The target is a Peptidase S24/S26A/S26B/S26C domain-containing protein.

Target sequence: MQVQYLGPLMLGLGHPALTGYDLNSFPPSCYAVELGPAAGCEGPLIEGDVLIVDEDRLPTHEDLIVAKLEGEHLLGRVWRIGGRVRLIPLQGHESLFVSGEALRGVVVSQARRYVS

Starting antibody Fv, with heavy chain (HC) and light chain (LC) each numbered sequentially: VH: EVQLLESGGGLVQPGGSLRLSCAASGFTFSNYFMSWVRQAPGKGLEWVSSINVDGSSTYYADSVKGRFTISRDNSKNTLYLQMNSLRAEDTAVYYCARDLDRNRVHAVFFAVWGQGTTVTVSS VL: QAVLTQPASLSASPGASASLTCTLRSGISVGSYGIYWYQQKPGSPPQYLLRYGNDFFKQQGSGVPSRFSGSKDASANAGILLISGLQSEDEADYYCMILQPESFVFGGGTKLTVL

Here is the predicted structure of the unmutated complex.
């Protein structure tokens, strides 16, 4: 799944999907990403969704996380095994163990702009 | 080979103006946030200004707000800093720095630096 | 009150370790910030070393030796740059940096001398 990095929340993001959010209520370690075309237009996460990701939050069981492997970003659920992190991707991949260098953060919020 | 090359520094009187340029090569300039960071003689680093990939968002240190304007020309791979109403305390080496790639989630600020250009503000 | 405070100087012997601190002011917690570290040798521009958030979220700069590492001391409210196996070329100024609202803040820098 491709994501586009929008920047740290502390820089004052102006993305339409974040309209009405109190960005100051999030920890300083938070940043936002927008989901790209590979997310599709069906399911719980679709193209154009904005995820708020905490890069300093320790992942716990069933957290949704962002990881980067081989130049691609992956979204998946966490399964902790003996202090290790196993990523269960949301799309098309077998589960795998990920190192700290691959982890990019824990998703703490999701925003979507709806058009009437 | 990634390169950043600053130019436009020089000697200027207080109240004067200068325009700094930073020529980028060896990477896709339009994918990166860019910054200016300065260093006064014998002093530490001070962030001056930053600009996002298309120039729609700009950021300034309080010490330069209203006097300095950051801009970019992605067709020329060039970052600019327009400095007006210069003061003695603006005397420094000004570095161009490459920040985060919009295509990577991991924020890496000031990851690549130019050699700097010297601005001296004195009578 | 400075946002980040670094000791002005530190000395250590070749082959030893140096622990450089970057203390955050009261009112903000080191646990909430990624700490960026930069090295600057005399006459040269700064170079990015690493960013440390925690053991899961950290990043080493390209070509930076693994003997440079980051950590945090929560009781001291400080980020830490550890340089092990000190070499003469490690003699430099070292700066920490964090994000603040719509801004970036550097520490005052630490001059490391290797004797």
């Amino acid at each position: 799944m491709q994501v586009q990095y929008l920047g740290p929340l502390m820089l004052g993001l102006g993305h339409p999907a974040l309209t009405g959010y109190d960005l100051n209520s999030f920890p300083p370690s938070c940043y936002a990403v927008e989901l790209g075309p590979a997310a599709g237009c069906e399911g719980p996460l679709i193209e154009g969704d904005v995820l708020i990701v905490d890069e300093d939050r320790l992942p716990t069981h069933e957290d949704l996380i962002v990881a980067k492997l081989e130049g691609e970003h992956l979204l998946g659920r966490v399964w902790r095994i003996g202090g290790r992190v196993r990523l269960i991707p949301l799309q098309g991949h077998e589960s795998l163990f990920v190192s700290g260098e691959a982890l990019r953060g824990v998703v703490v919020s999701q925003a979507r702009r709806y058009v009437s | 080979e990634v390169q950043l090359l600053e130019s436009g520094g020089g000697l200027v009187q207080p109240g004067g103006s200068l325009r700094l340029s930073c020529a980028a090569s060896g990477f896709t300039f339009s994918n990166y946030f860019m910054s200016w960071v300065r260093q006064a003689p014998g002093k530490g680093l001070e962030w001056v200004s930053s600009i996002n990939v298309d120039g729609s968002s700009t950021y300034y240190a309080d010490s330069v707000k209203g006097r300095f304007t950051i801009s970019r020309d992605n067709s020329k791979n060039t970052l600019y800093l327009q400095m007006n109403s210069l003061r003695a305390e603006d005397t420094a080496v000004y570095y161009c720095a490459r920040d985060l790639d919009r295509n990577r989630v991991h924020a890496v600020f000031f990851a690549v630096w130019g050699q700097g250009t010297t601005v001296t503000v004195s009578s | 009150q400075a946002v980040l405070t670094q000791p002005a100087s530190l000395s250590a012997s070749p082959g030893a370790s140096a622990s450089l601190t970057c203390t955050l002011r009261s009112g903000i917690s080191v646990g909430s910030y990624g700490i960026y570290w930069y090295q600057q040798k005399p006459g040269s521009p700064p170079q990015y070393l690493l960013r440390y958030g925690n053991d899961f979220f950290k990043q080493q700069g390209s070509g930076v030796p693994s003997r440079f590492s980051g950590s945090k001391d929560a009781s001291a409210n400080a980020g830490i740059l550890l340089i092990s196996g000190l070499q003469s070329e490690d003699e430099a100024d070292y700066y920490c940096m964090i994000l603040q609202p719509e801004s970036f803040v550097f520490g005052g820098g630490t001059k490391l001398t290797v004797l």

Every structure and every effect on binding described here is computed, not measured.

LC F104T, in CDR-L3, is predicted to weaken binding relative to the starting design, our initial reference. The phenylalanine rests against target L11. The mutant cannot be placed reliably on the target, but a small, polar threonine is presumably poor cover for a leucine.

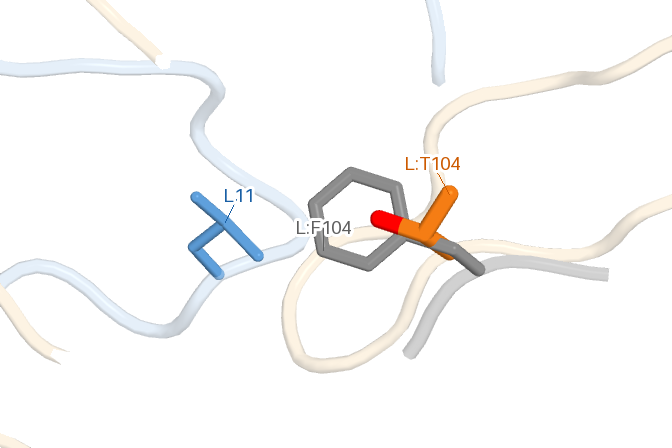
LC F104T near target L11, overlaid on the reference pose, with the old side chain gray, the new one orange and target residues blue. Throughout, dashed lines are the polar contacts of just the one model drawn; the text counts only contacts that most of the models share.

Against the target, the LC E102N mutant is expected to perform on par with the reference, which stays unchanged. This CDR-L3 position keeps its backbone hydrogen bond to target M10 but loses contact with L11, while LC Y33 loses contact with M10. The main-chain bond, which either residue can make, may matter more than the side chain.

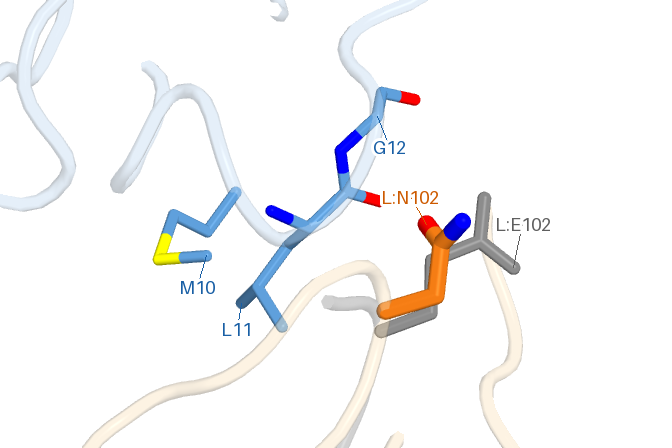
LC E102N beside target M10, L11 and G12.

Next door, LC P101V is classed by the model as affinity-lowering. The proline lies against target M10, and the valine mutant has no dependable pose. Since valine is also hydrophobic, the loss may reflect proline's particular shape or its restraint of the loop backbone.

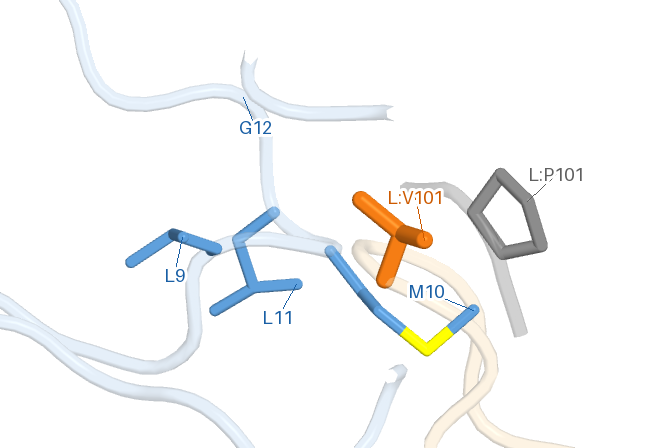
LC P101V overlaid on the reference pose, near target L9, M10, L11 and G12.

By the model's reckoning, LC P101L is a weaker binder than the reference. Its placement is also uncertain. A longer hydrophobic side chain does not appear to replace proline against target M10, again suggesting a role for the ring.

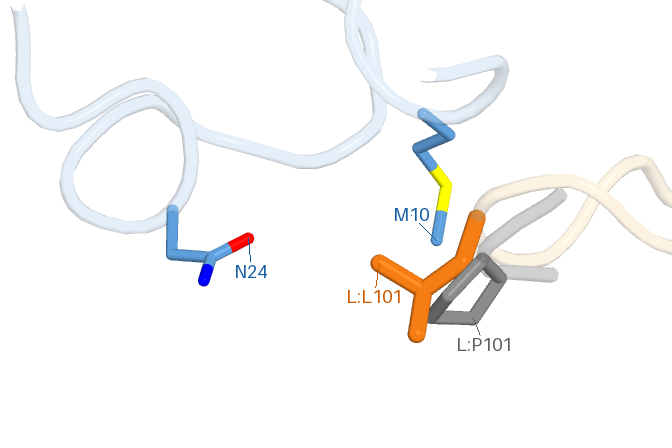
LC P101L overlaid on the reference pose, near target M10 and N24.

LC F56D, in CDR-L2, is a predicted setback. The phenylalanine covers a nonpolar patch formed by target L58, P59, V85 and L103. The mutant's contacts are unresolved, but a short, charged aspartate would cover little of this patch and be costly to pull out of water.

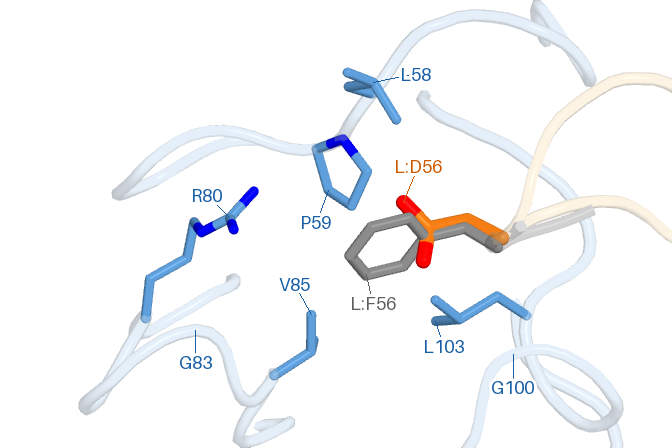
LC F56D overlaid on the reference pose, among target residues including L58, P59, V85 and L103.

The modelled effect of LC N54S is reduced target engagement. This CDR-L2 asparagine hydrogen-bonds to both the backbone and the side chain of target D56. No trustworthy pose emerges for serine, whose lone hydroxyl and shorter reach probably cannot reproduce that arrangement.

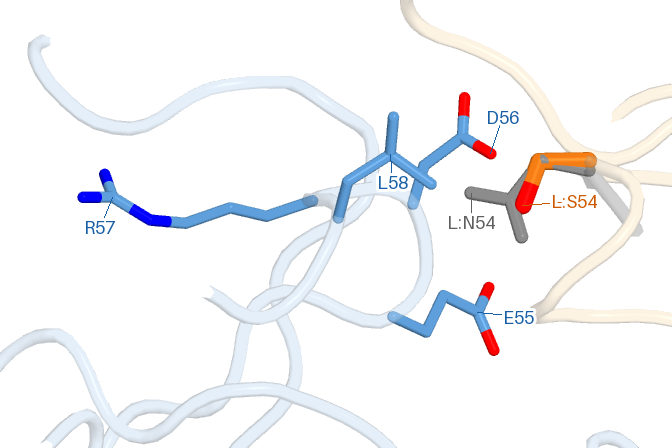
LC N54S overlaid on the reference pose, near target E55, D56, R57 and L58.

LC L99T, in CDR-L3, is predicted to weaken binding. Leucine makes a nonpolar contact with the ring of target P8. The mutant's orientation is unclear, though a shorter, more polar side chain would plausibly leave that ring less well covered.

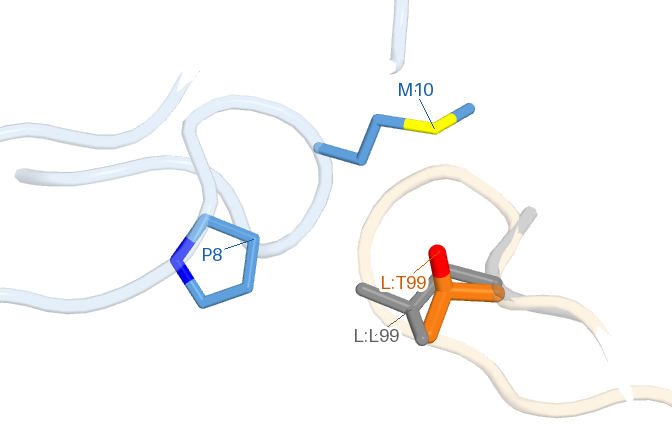
LC L99T overlaid on the reference pose, near target P8 and M10.

The LC S103T mutant performs about as well as the reference in the calculations and is not kept. The CDR-L3 serine only grazes target L11, and threonine finds no lasting partner. Elsewhere, LC N54 gains contact with target L58 and HC A107 loses contact with target Y5. So peripheral a position seems able to absorb an extra methyl group.

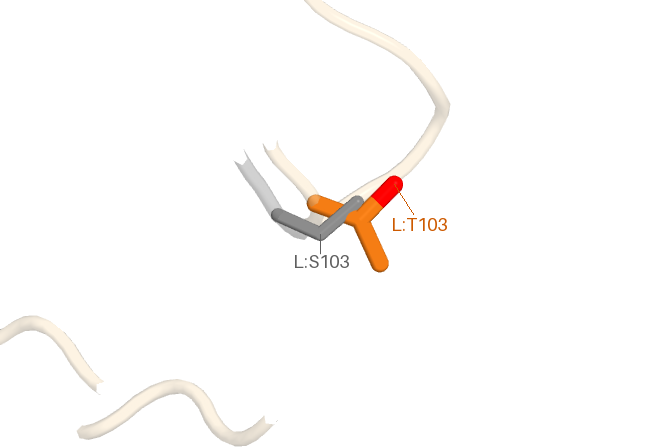
LC S103T, with no target residue near enough to be drawn.

HC V105T, in CDR-H3, is classed by the model as affinity-preserving, and the reference keeps its valine. Valine nestles among target Y31, V33, V66, H73 and R104, with a backbone hydrogen bond to H73. Threonine instead touches target V3, H73 and R104, and its backbone bonds to Y31. Their similar branched shapes may let one set of contacts stand in for the other.

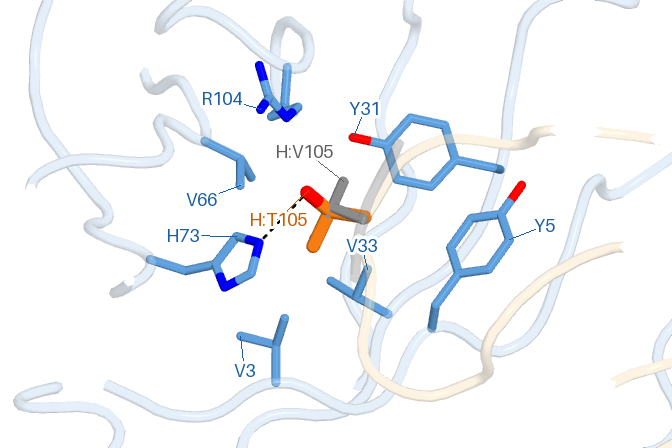
HC V105T among target V3, Y5, Y31, V33, V66, H73 and R104.

By the model's reckoning, LC G31H is as good a binder as the reference, which remains in place. The CDR-L1 glycine brushes target D56, whereas histidine makes no consistent contact, although LC E102 picks up target G12. The added ring apparently neither helps nor obstructs.

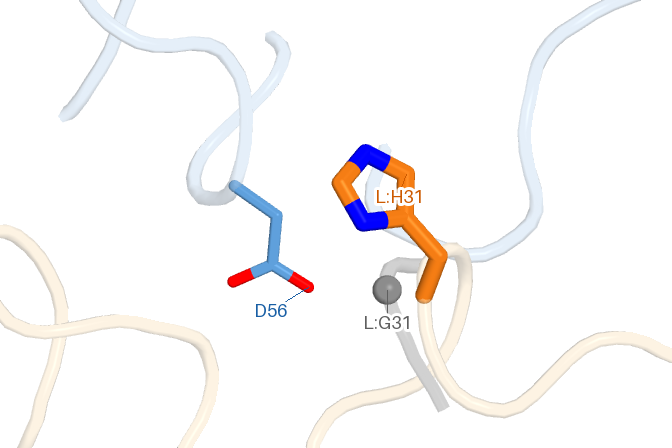
LC G31H near target D56.

LC P101N is likely a setback for predicted binding. The mutant gives no reliable picture of what replaces the proline contact with target M10. A polar residue fares worse here just as the hydrophobic ones do, which points to proline's geometry more than to polarity.

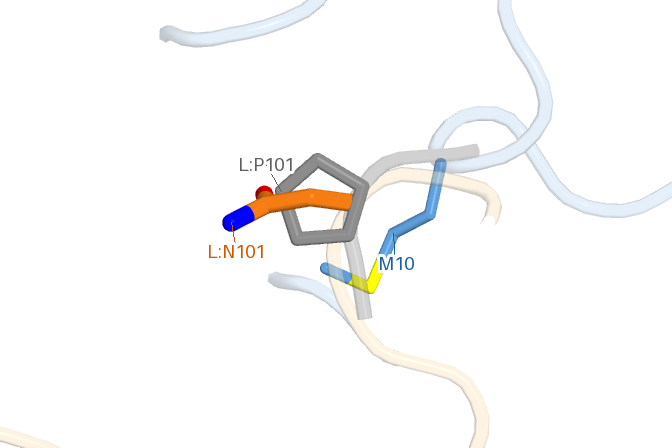
LC P101N overlaid on the reference pose, near target M10.

The computed effect of HC L100F, in CDR-H3, is greatly improved target engagement, and this mutant becomes the reference. Leucine touches target Y5, while phenylalanine reaches both Y5 and G7. HC F33 also gains contact with target L11, and HC A107 loses Y5. The broad, flat ring probably suits this strand, where it can meet a tyrosine and lie close to a glycine that has no side chain in the way.

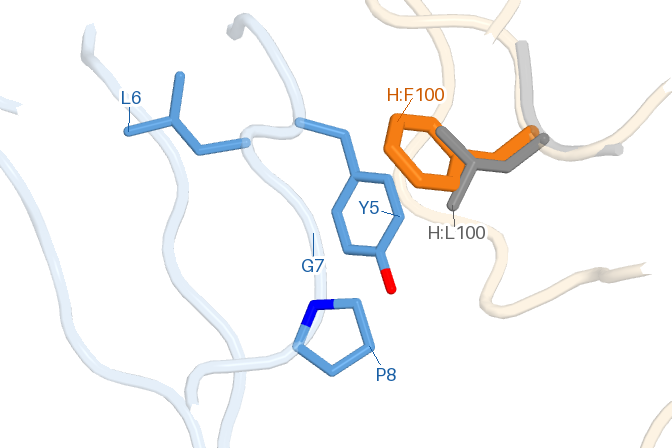
HC L100F beside target Y5, L6, G7 and P8.

On that background, LC F57V is predicted to strengthen binding and is carried forward. The CDR-L2 phenylalanine touches target E55, D56, P59, L103, R104 and G105. Valine retains only E55, and LC F56 also loses target P59. These losses do not explain the gain. The bulky ring may crowd the site, a reminder that touching more residues need not mean a better fit.

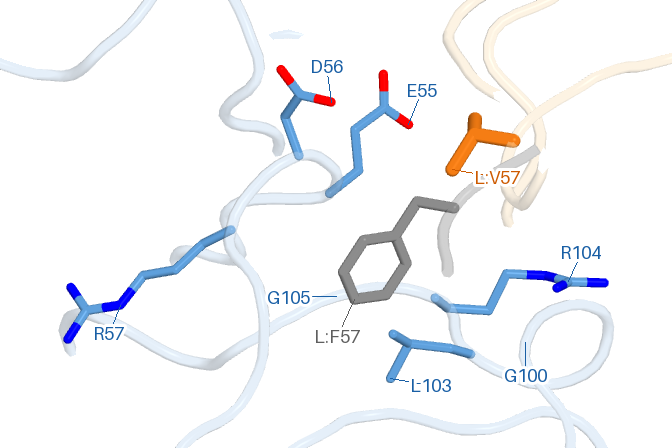
LC F57V among target residues including E55, D56, L103, R104 and G105.

Against the target, the HC H106E mutant is expected to perform far worse than the reference. The CDR-H3 histidine only skims target Y5, K68 and R104, while glutamate forms salt bridges with K68 and R104. Those pairings look favorable and do not account for the result. One possibility is that stripping water from the charges costs more than the bridges repay.

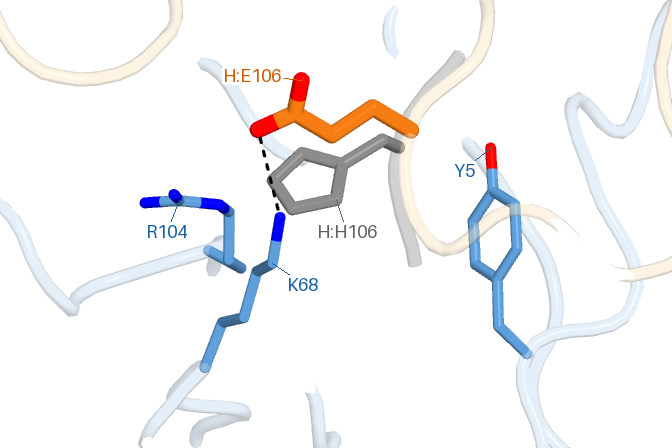
HC H106E near target Y5, K68 and R104.

LC G53R is classed by the model as affinity-enhancing and joins HC L100F and LC F57V in the reference. The CDR-L2 glycine has no stable contact with the target. Arginine extends along target S29, E55 and D56 and forms a salt bridge with E55. Its length and positive charge seem well matched to this acidic loop.

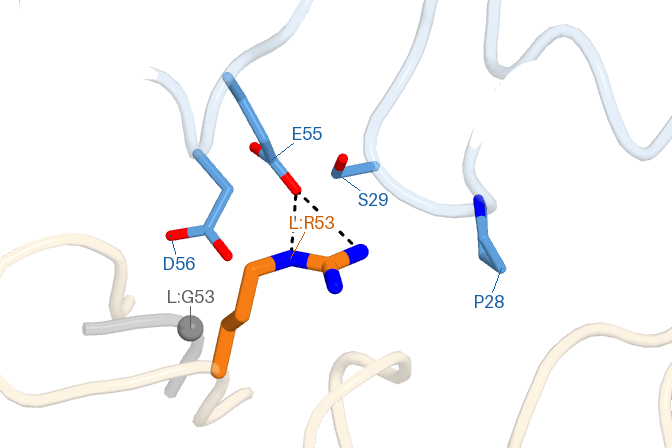
LC G53R beside target P28, S29, E55 and D56.

By the model's reckoning, the framework substitution LC R51Y gives a far weaker binder than the reference. Arginine's salt bridge with target E55 becomes a hydrogen bond from tyrosine. LC R53 gains a salt bridge with target D56, while HC F100 loses contact with target L6. A neutral hydrogen bond appears to be a poor replacement for this charge pair, even with another arginine nearby.

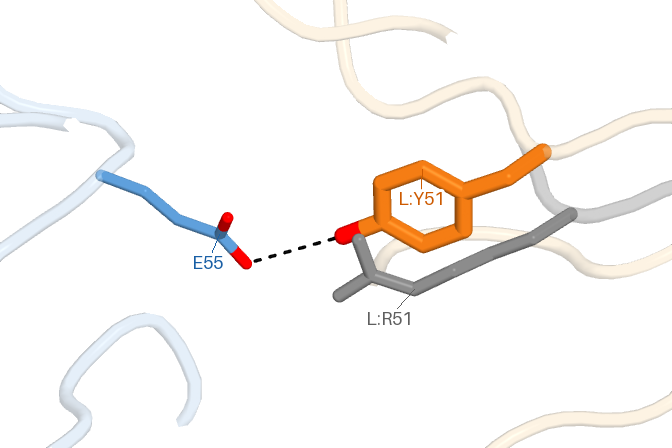
LC R51Y near target E55.

The best design overall carries HC L100F, LC F57V and LC G53R. It has a confidently modelled interface and is predicted to bind far better than the starting antibody.

Final sequence: VH: EVQLLESGGGLVQPGGSLRLSCAASGFTFSNYFMSWVRQAPGKGLEWVSSINVDGSSTYYADSVKGRFTISRDNSKNTLYLQMNSLRAEDTAVYYCARDFDRNRVHAVFFAVWGQGTTVTVSS VL: QAVLTQPASLSASPGASASLTCTLRSGISVGSYGIYWYQQKPGSPPQYLLRYRNDFVKQQGSGVPSRFSGSKDASANAGILLISGLQSEDEADYYCMILQPESFVFGGGTKLTVL

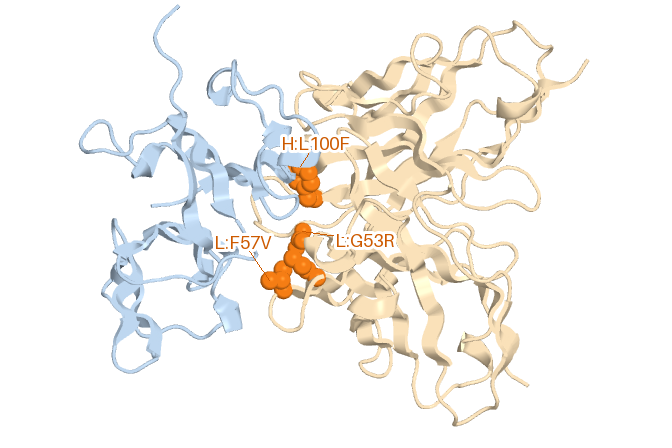
The whole final complex, with the target pale blue, the binder pale orange and the side chains from HC L100F, LC F57V and LC G53R as orange spheres.

For this target, the predictions favor nonpolar cover along the stretch from Y5 to L11. That means an aromatic ring at HC 100 over target Y5 to G7, leucine at LC 99 against target P8, proline at LC 101 against target M10 and phenylalanine at LC 104 against target L11. Backbone hydrogen bonds from HC R102 and LC E102 accompany this packing.

Around the target's acidic E55 and D56, the predictions favor arginines at LC 51 and 53, asparagine at LC 54 and a compact valine over phenylalanine at LC 57. LC 31, 102 and 103 and HC 105 tolerate the substitutions tried, without predicted gain. The changes to avoid are replacing LC P101, removing the charge at LC 51, shortening LC N54 to serine, putting small polar or charged residues at LC 56, 99 or 104, and placing glutamate at HC 106, however attractive its salt bridges look.